# Antibody substitutions against a Catovirus ubiquitin-conjugating enzyme

The target is a ubiquitin-conjugating enzyme E2 from Catovirus, or possibly one domain of it. The site spans an N-terminal helix, the following loop, neighboring strands and the edge of a C-terminal helix.

Target sequence: MIPRNIQLIDELEESMKGKYGEVSFGVLDNDITLTNWQGSIITNKGDIIEFTFVCEMNYPMTPPKITFNINNQNNYITKICLNDGTLKNDVKEKLDWKSNHTIGEYLTRIKRMIDN

Starting antibody Fv: VH: QVQLQQSDAELVKPGASVKISCKASGYNFTFMSIHWVKQKPEQGLEWIGYIQLYSGNTKYNEKFKGKATLTADKSSSTAYMQLNSLTSEDSAVYFCKMTLLEYWGQGTTLTVSS VL: DIVMTQSQKFMSTSLGNRVSVTCKASQNVNDFLAWFQQKPGQSPKTLIYSASYRASGVPDRFTGSGSGTDFTLTINNVQSEDLAEYFCQQDSSTPLTFGGGTKLEIK

Co-folded model of the target and the binder:
């Protein structure tokens, strides 16, 4: 089992390499606990969707807890999130987080739902 | 409108140093990294390294350690690459690229001639 | 360093044809491969990331396939604006490395 912070540092480096393409993420406000994060998704129409997420202390046993920036709303975001910017329950069910998944893969799947 | 605007072309003599800039605008890029890529005329692309704008953390292609120095000013969302001890082998077009795939700078042409 | 090989340096085709550009990695890169298009005097443009995902704004006649070590960019119904050089790049491990490029010409 890889310790949480080693896993998260590896995932940060994967984002810095650019390997998730139109998904990018990093640590919010230089949070040394690697708990508070921010990110962006580019839609297939070129729009930028912004969000934050929290990796809890038991990550990866629980998924990133994502909150979308609803103040810059468009039609994409309303089909996947509630009015508070959190994911709808049926969306979380479809994503079906497992402890061997990664932030980049999770966000990529969300991008695909936004683009459909 | 996300844009990466690079500094103008440079004509310099061997042995000099140059500092190329890459200014990001239209979005808050503090959590992202800027990659630098070298392209010699009629040749392929070489990855130089990246810098994370917020932290200043870098990763270099070993080939370019000592040649290139990457820095950033997060308040102005500007990345810099300094190239030292220039030779004719450093004559190339240098691109910056954001980790989001579609955002490349326009390129900066460096000509090193005696 | 992972060596990326594009064995065909030049390809010629006619408008409307289907062409395939190949890229081979010297070791497994999983799906961490991107394809770029570069027209003369321009910056590269991302076509495909993660081996098979089309970047926004890229026509659907461009498709990427493959995983591991063998990758293909396929251009269906070639158009005149597809006259360019095409590069693959692995982003699995540092240093990030590019293929040598394939120039597509239209006769």
């Amino acid at each position: 089992m890889i310790p949480r912070n080693i896993q998260l540092i590896d995932e940060l480096e994967e984002s810095m390499k650019g390997k998730y393409g139109e998904v990018s993420f990093g640590v919010l406000d230089n949070d040394i606990t690697l708990t508070n994060w921010q990110g962006s998704i580019i839609t297939n129409k070129g729009d930028i969707i912004e969000f934050t997420f929290v990796c809890e202390m038991n990550y990866p046993m629980t998924p990133p807890k994502i909150t979308f920036n609803i103040n810059n709303q468009n039609n994409y975001i309303t089909k996947i999130c509630l009015n508070d910017g959190t994911l709808k329950n049926d969306v979380k069910e479809k994503l079906d987080w497992k402890s061997n998944h990664t932030i980049g893969e999770y966000l990529t799947r969300i991008k695909r739902m936004i683009d459909n | 409108q996300v844009q990466l605007q690079q500094s103008d072309a440079e004509l310099v003599k061997p042995g000099a140093s140059v500092k190329i800039s890459c200014k990001a605008s239209g979005y808050n890029f503090t959590f992202m990294s800027i990659h630098w890529v070298k392209q010699k005329p009629e040749q392929g692309l070489e990855w130089i390294g990246y810098i994370q704008l917020y932290s200043g953390n870098t990763k270099y292609n070993e080939k370019f350690k000592g040649k290139a120095t990457l820095t950033a000013d997060k308040s102005s969302s500007t990345a810099y690459m300094q190239l030292n001890s220039l030779t004719s082998e450093d004559s190339a077009v240098y691109f910056c690229k954001m980790t989001l795939l579609e955002y490349w700078g326009q390129g900066t042409t460096l000509t090193v001639s005696s | 360093d992972i060596v990326m090989t594009q064995s065909q340096k030049f390809m010629s085709t006619s408008l409307g044809n289907r062409v395939s550009v190949t890229c081979k990695a010297s070791q497994n890169v999983n799906d961490f491969l991107a394809w770029f298009q570069q027209k003369p005097g321009q910056s590269p443009k991302t076509l495909i990331y993660s081996a098979s995902y089309r970047a926004s704004g890229v026509p659907d006649r461009f498709t990427g396939s493959g995983s591991g070590t063998d990758f293909t960019l396929t251009i269906n119904n070639v158009q005149s604006e597809d006259l360019a050089e095409y590069f693959c790049q692995q982003d699995s491990s540092t240093p990030l490395t590019f293929g040598g490029g394939t120039k597509l010409e239209i006769k």

Residues are numbered sequentially along each chain. All structures and outcomes here are computed, not measured.

## 1. Heavy-chain Tyr103Pro, light-chain Ser56Arg

Combining heavy-chain Tyr103Pro with light-chain Ser56Arg appears strongly detrimental to predicted binding. Originally, Tyr103 in CDR-H3 rests on target Ile42, while Ser56 in CDR-L2 hydrogen-bonds to target Glu22 and touches Asn44. The mutant cannot be docked with confidence, so either the rigid proline or the bulky arginine could be responsible. The starting design remains the running best.

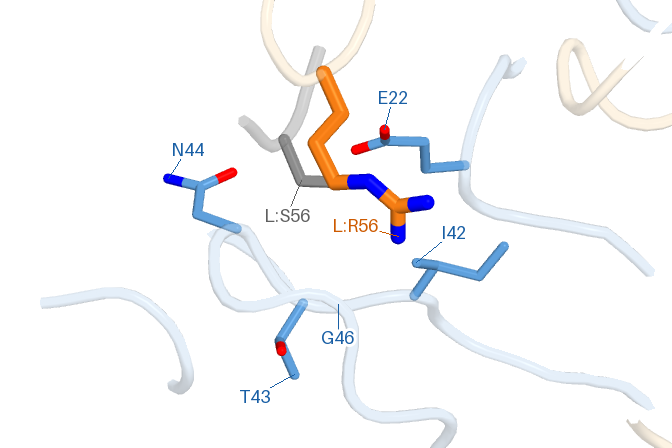
Light-chain Ser56Arg, old side chain gray and new orange, with target residues including Glu22 and Asn44 in blue. Each close-up shows one of several predicted models, with close polar atoms joined by dashes; the text follows the consensus of the predictions, so the two can differ.

## 2. Light-chain Ser50Asn

Looking at light-chain Ser50Asn, the predicted binding verdict is neutral. Both side chains at this CDR-L2 position hydrogen-bond to the backbone of target Lys19, so either small polar residue seems adequate. Serine stays.

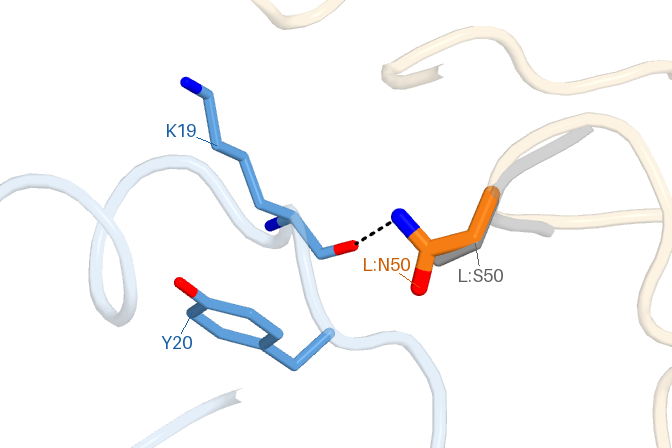
Light-chain Ser50Asn with target Lys19 and Tyr20.

## 3. Heavy-chain Leu100Thr, light-chain Tyr53Asp and Leu96Tyr

With heavy-chain Leu100Thr and light-chain Tyr53Asp and Leu96Tyr, the modelled complex seems far more loosely bound. Beforehand, Leu100 in CDR-H3 covers target Glu22, Ser24 and Ile42, Tyr53 in CDR-L2 lies against target Arg112, and Leu96 in CDR-L3 grazes target Lys17. No reliable pose emerges afterwards. Lost nonpolar surface is a plausible but untested cause, and all three are dropped.

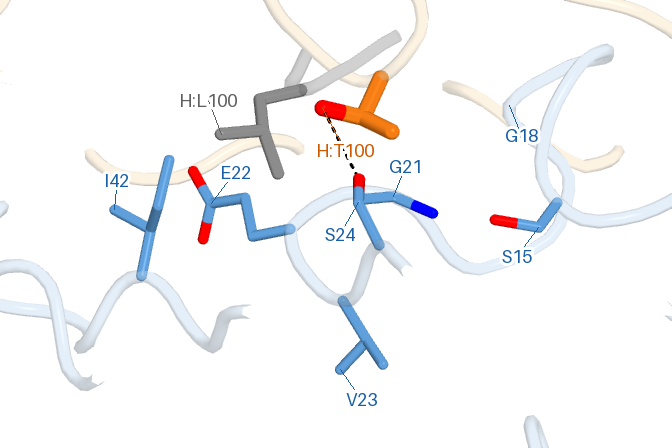
Heavy-chain Leu100Thr with target residues including Glu22, Ser24 and Ile42.

## 4. Heavy-chain Leu101Asn

Swapped into the running best, heavy-chain Leu101Asn leaves predicted binding about the same. In CDR-H3, leucine's packing against target Gly21 gives way to a hydrogen bond between the two backbones, and light-chain Tyr53 picks up target Thr108. A main-chain bond needs no particular side chain, which may explain the tolerance. Leucine stays.

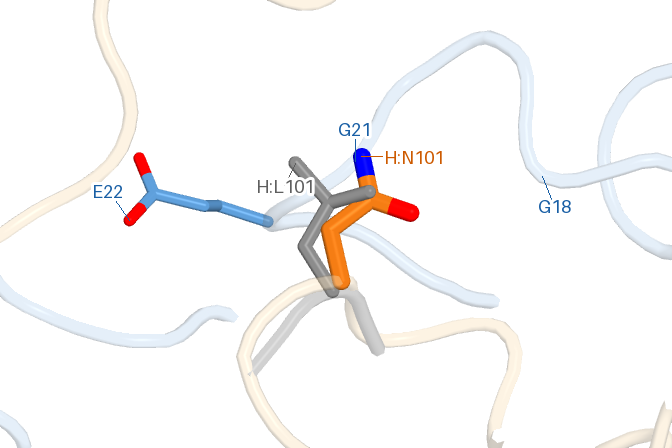
Heavy-chain Leu101Asn with target Gly18, Gly21 and Glu22.

## 5. Heavy-chain Phe31His, light-chain Ser92Glu

Adding heavy-chain Phe31His and light-chain Ser92Glu should make binding tighter, by prediction. In CDR-H1, histidine keeps phenylalanine's footprint on target Ser24, Phe25, Gly26, Gln38 and Gly39, and its polar ring adds a hydrogen bond to Ser40. Neighboring heavy-chain Thr30 now bonds to target Gln38.

In CDR-L3, Glu92 retains serine's backbone hydrogen bond to target Lys17 and adds both a backbone bond and a salt bridge to Lys19. Either substitution could contribute, and both enter the running best.

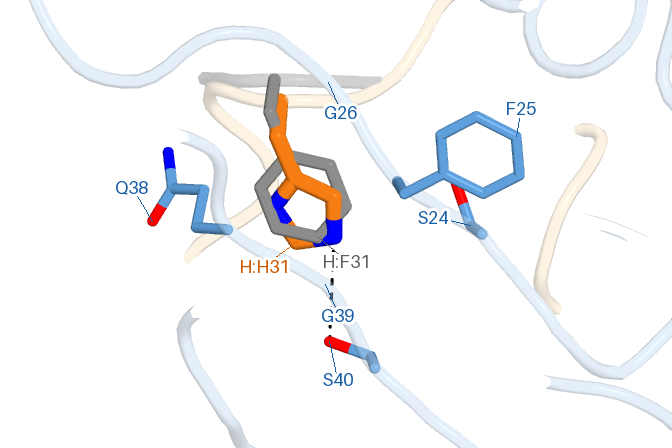
Heavy-chain Phe31His with target Ser24 to Gly26 and Gln38 to Ser40.

## 6. Heavy-chain Thr99Ser

Heavy-chain Thr99Ser appears beneficial to predicted binding. Threonine in CDR-H3 presses on target Gly18, whereas serine only brushes Ser15, Met16, Gly18, Gly21 and Ser24. Light-chain Ser56 also loses a hydrogen bond to target Glu22, so the contacts do not explain the gain. Perhaps removing a methyl group relieves crowding. Ser99 is carried forward.

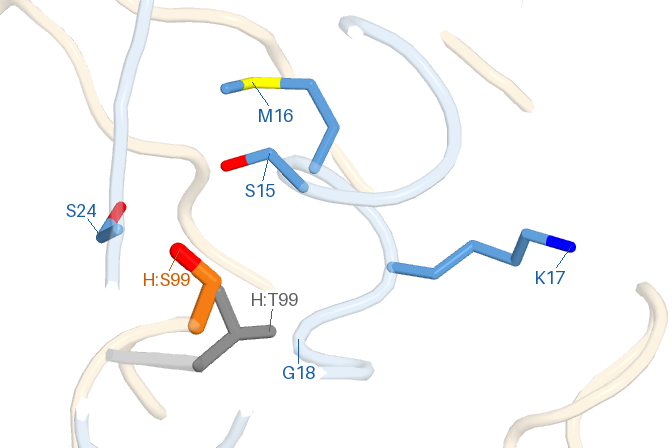
Heavy-chain Thr99Ser with target Ser15 to Gly18 and Ser24.

## 7. Heavy-chain His31Phe, Leu53Thr and Ser99Gln

Looking at heavy-chain His31Phe, Leu53Thr and Ser99Gln together, the predicted verdict is strongly unfavorable. Phe31 keeps target Gln38 and Gly39 but loses Phe25, Gly26 and the bond to Ser40. Position 53 in CDR-H2 makes no lasting contact with either side chain, and Gln99 only skims target Gly18 and Gly21. Heavy-chain Tyr27 leaves target Glu50, although light-chain Ser56 recovers its Glu22 bond. Crowding at 99 may compound the losses at 31. None is kept.

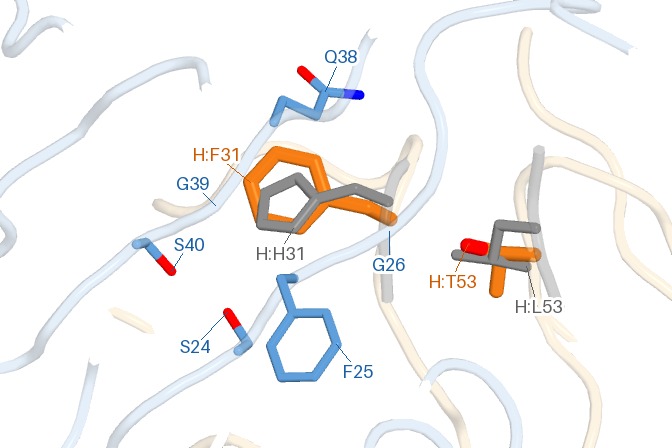
Heavy-chain His31Phe and Leu53Thr, shown with target Ser24 to Gly26 and Gln38 to Ser40.

## 8. Heavy-chain His31Gln

With heavy-chain His31Gln, the modelled complex seems more loosely bound. Glutamine still reaches target Phe25 and Gln38 but gives up both glycines and the Ser40 hydrogen bond, and heavy-chain Tyr27 stops packing against that serine. Polarity alone seems insufficient: a flat ring probably fits better over the backbone that glycines leave exposed. Histidine stays.

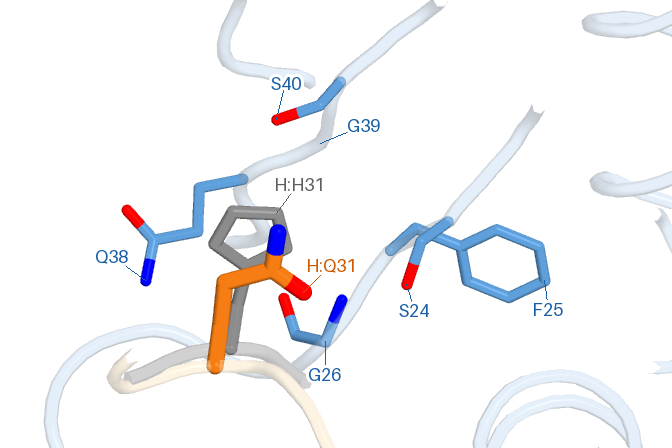
Heavy-chain His31Gln with target residues including Gly26, Gly39 and Ser40.

## 9. Heavy-chain Leu100Ile

Swapped into the running best, heavy-chain Leu100Ile does not appreciably alter predicted binding. Both isomers cover target Glu22, Val23, Ser24 and Ile42, and heavy-chain Ser99 now settles against target Met16. The patch seems indifferent to where the side chain branches. The running best is unchanged.

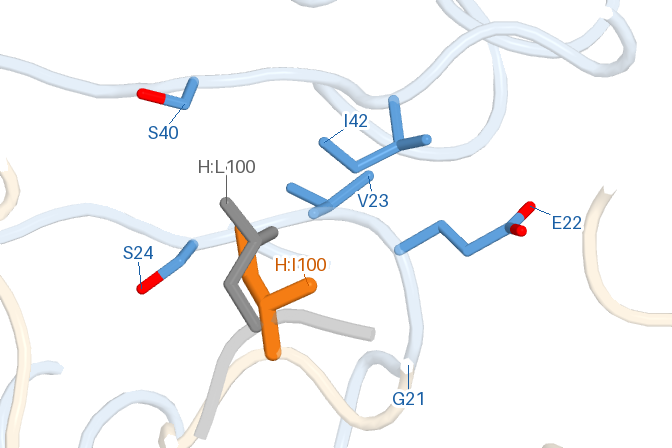
Heavy-chain Leu100Ile with target residues including Glu22 to Ser24 and Ile42.

## 10. Heavy-chain Leu100Ile, light-chain Phe32Tyr and Asp91Val

Adding heavy-chain Leu100Ile with light-chain Phe32Tyr and Asp91Val is expected to tighten binding. Ile100 keeps leucine's contacts. Tyr32 in CDR-L1 and Val91 in CDR-L3 lie against target Lys19, as their predecessors do, and light-chain Leu96 now packs against target Lys17.

Since Leu100Ile alone is neutral, the gain probably involves one or both light-chain substitutions. Asp91 shows no salt bridge, so valine may better suit the lysine's aliphatic stem. All three join the running best.

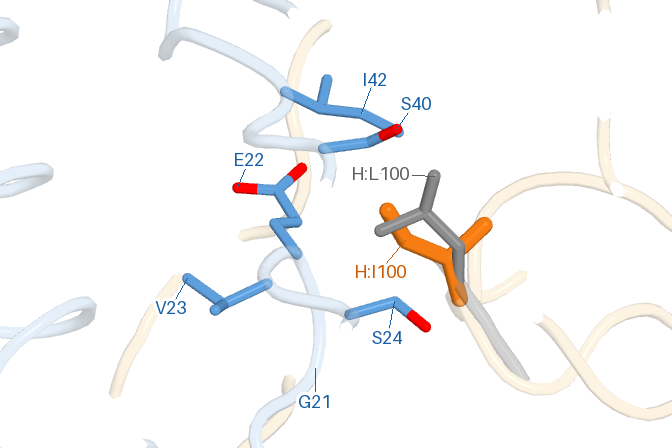
Heavy-chain Leu100Ile with target residues including Val23, Ser24 and Ile42.

## 11. Light-chain Glu92Gln

Light-chain Glu92Gln appears strongly detrimental to predicted binding. The salt bridge to target Lys19 and backbone bond to Lys17 disappear, and the antibody adopts another pose, with Gln92 just grazing target Ile32. The amide is nearly the same shape as the carboxylate, suggesting that charge helps anchor this design. It is not universally required, since the starting design docks with serine here. Glutamate stays.

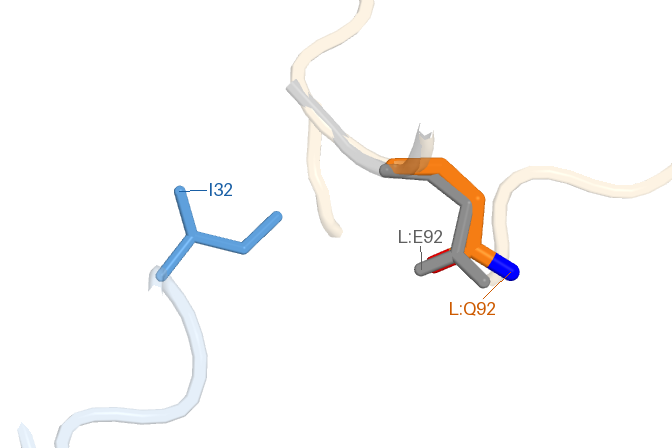
Light-chain Glu92Gln with target Ile32, the old binder superposed on the new pose.

## 12. Heavy-chain His31Phe, light-chain Val91Ala and Glu92Tyr

Looking at heavy-chain His31Phe with light-chain Val91Ala and Glu92Tyr, the predicted verdict is strongly unfavorable. Phe31 covers the target strands but cannot bond to Ser40. Neither Ala91 nor Tyr92 holds a stable contact, removing their grip on target Lys17 and Lys19.

Heavy-chain Lys59 also loses a salt bridge to target Glu13, heavy-chain Ile100 leaves Val23, and light-chain Thr94 leaves Lys17. Disengagement of CDR-L3 is a likely contributor, though no substitution is isolated. None is kept.

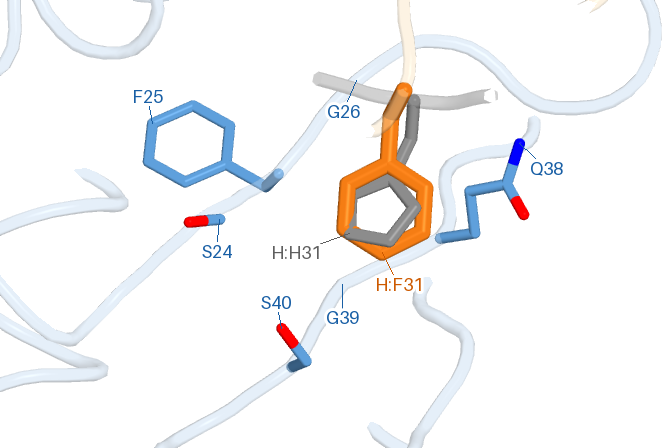
Heavy-chain His31Phe with target Ser24 to Gly26 and Gln38 to Ser40.

## 13. Heavy-chain Gln52Met and Ser99Leu

With heavy-chain Gln52Met and Ser99Leu, the modelled complex seems far more loosely bound. In CDR-H2, Met52 keeps glutamine's contact with target Met16 and adds Leu12, while position 99 shifts from Met16 to Lys17 and Gly18. Light-chain Ser56 and Glu92 regain hydrogen bonds, but heavy-chain Leu101 loses its backbone bond to target Gly21, and heavy-chain Tyr27 its packing on Ser40. Leucine may wedge CDR-H3 outward, though methionine cannot be excluded. Both are dropped.

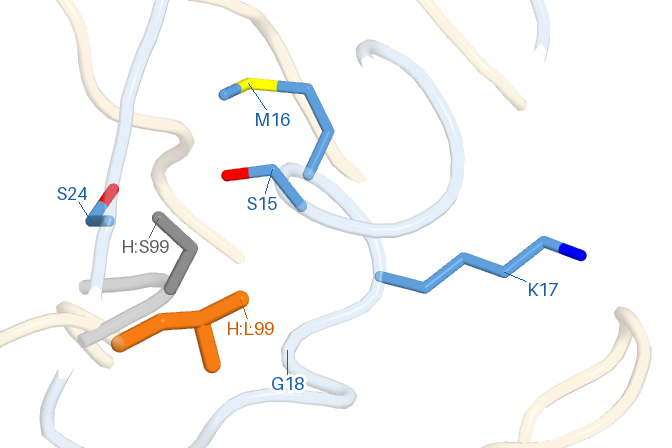
Heavy-chain Ser99Leu with target Ser15 to Gly18 and Ser24.

## 14. Heavy-chain Tyr54Asp

Swapped into the running best, heavy-chain Tyr54Asp makes little difference to predicted binding. Tyrosine in CDR-H2 rests on target Asp29 and Asn30, while aspartate makes only glancing contact with these and Val27. This patch apparently contributes little. Tyrosine stays.

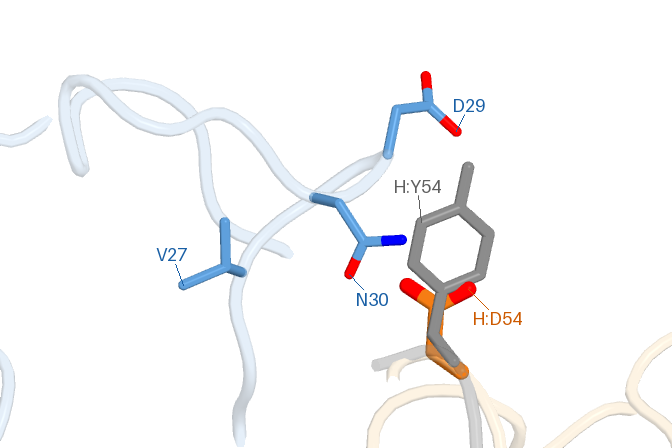
Heavy-chain Tyr54Asp with target Val27, Asp29 and Asn30.

## 15. Heavy-chain Ser33Leu, light-chain Tyr53Trp

Adding heavy-chain Ser33Leu and light-chain Tyr53Trp should make binding much weaker, by prediction. Leu33 in CDR-H1 still touches target Met16 but lacks the hydroxyl that bonds to its backbone. Trp53, like tyrosine, lies against target Arg112.

Light-chain Ser50 and Ser56 regain hydrogen bonds, but heavy-chain Tyr27, His31 and Tyr54 lose packing against target Ser40, Gly26 and Asn30, respectively. Added bulk at 33 may lift the heavy chain, though the two substitutions are not separated. Neither is kept.

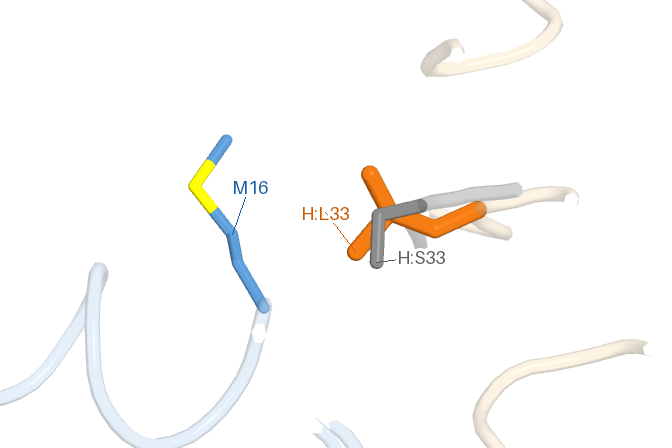
Heavy-chain Ser33Leu with target Met16.

## The resulting design

Mutant 10 is the overall best, with a confidently modelled interface and far better predicted binding than the start. It carries heavy-chain Phe31His, Thr99Ser and Leu100Ile, and light-chain Phe32Tyr, Asp91Val and Ser92Glu.

Final sequence: VH: QVQLQQSDAELVKPGASVKISCKASGYNFTHMSIHWVKQKPEQGLEWIGYIQLYSGNTKYNEKFKGKATLTADKSSSTAYMQLNSLTSEDSAVYFCKMSILEYWGQGTTLTVSS VL: DIVMTQSQKFMSTSLGNRVSVTCKASQNVNDYLAWFQQKPGQSPKTLIYSASYRASGVPDRFTGSGSGTDFTLTINNVQSEDLAEYFCQQVESTPLTFGGGTKLEIK

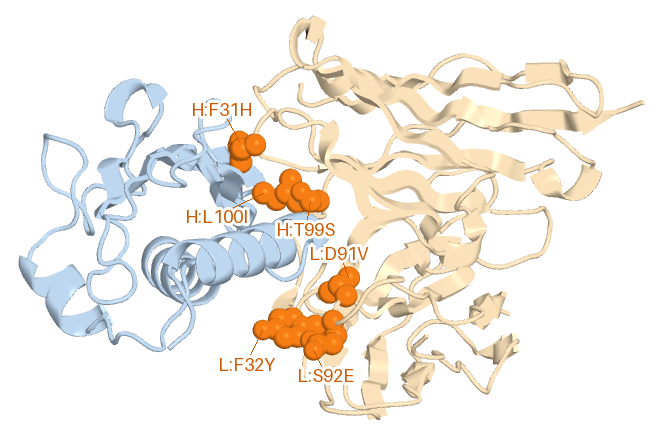
The final complex, target pale blue and binder pale orange, with substituted side chains as orange spheres.

## What this target wants

Single substitutions give the clearest guidance. The predictions favor an acid at light-chain 92 to pair with target Lys19, and a flat, hydrogen-bonding ring at heavy-chain 31 over Gly26, Gly39 and Ser40. They favor a small residue at heavy-chain 99, and accept leucine or isoleucine at heavy-chain 100 against target Ile42.

On less direct evidence, they favor light-chain Tyr32 and Val91 alongside target Lys19, and a small hydroxyl at heavy-chain 33 for the Met16 backbone. Heavy-chain 54 and 101 and light-chain 50 tolerate the alternatives tried.

They argue against glutamine at heavy-chain 31 or light-chain 92. More tentatively, they discourage bulk at heavy-chain 33 and 99, and disturbing the CDR-H3 and CDR-L2 residues that meet target Glu22, Ile42 and Arg112.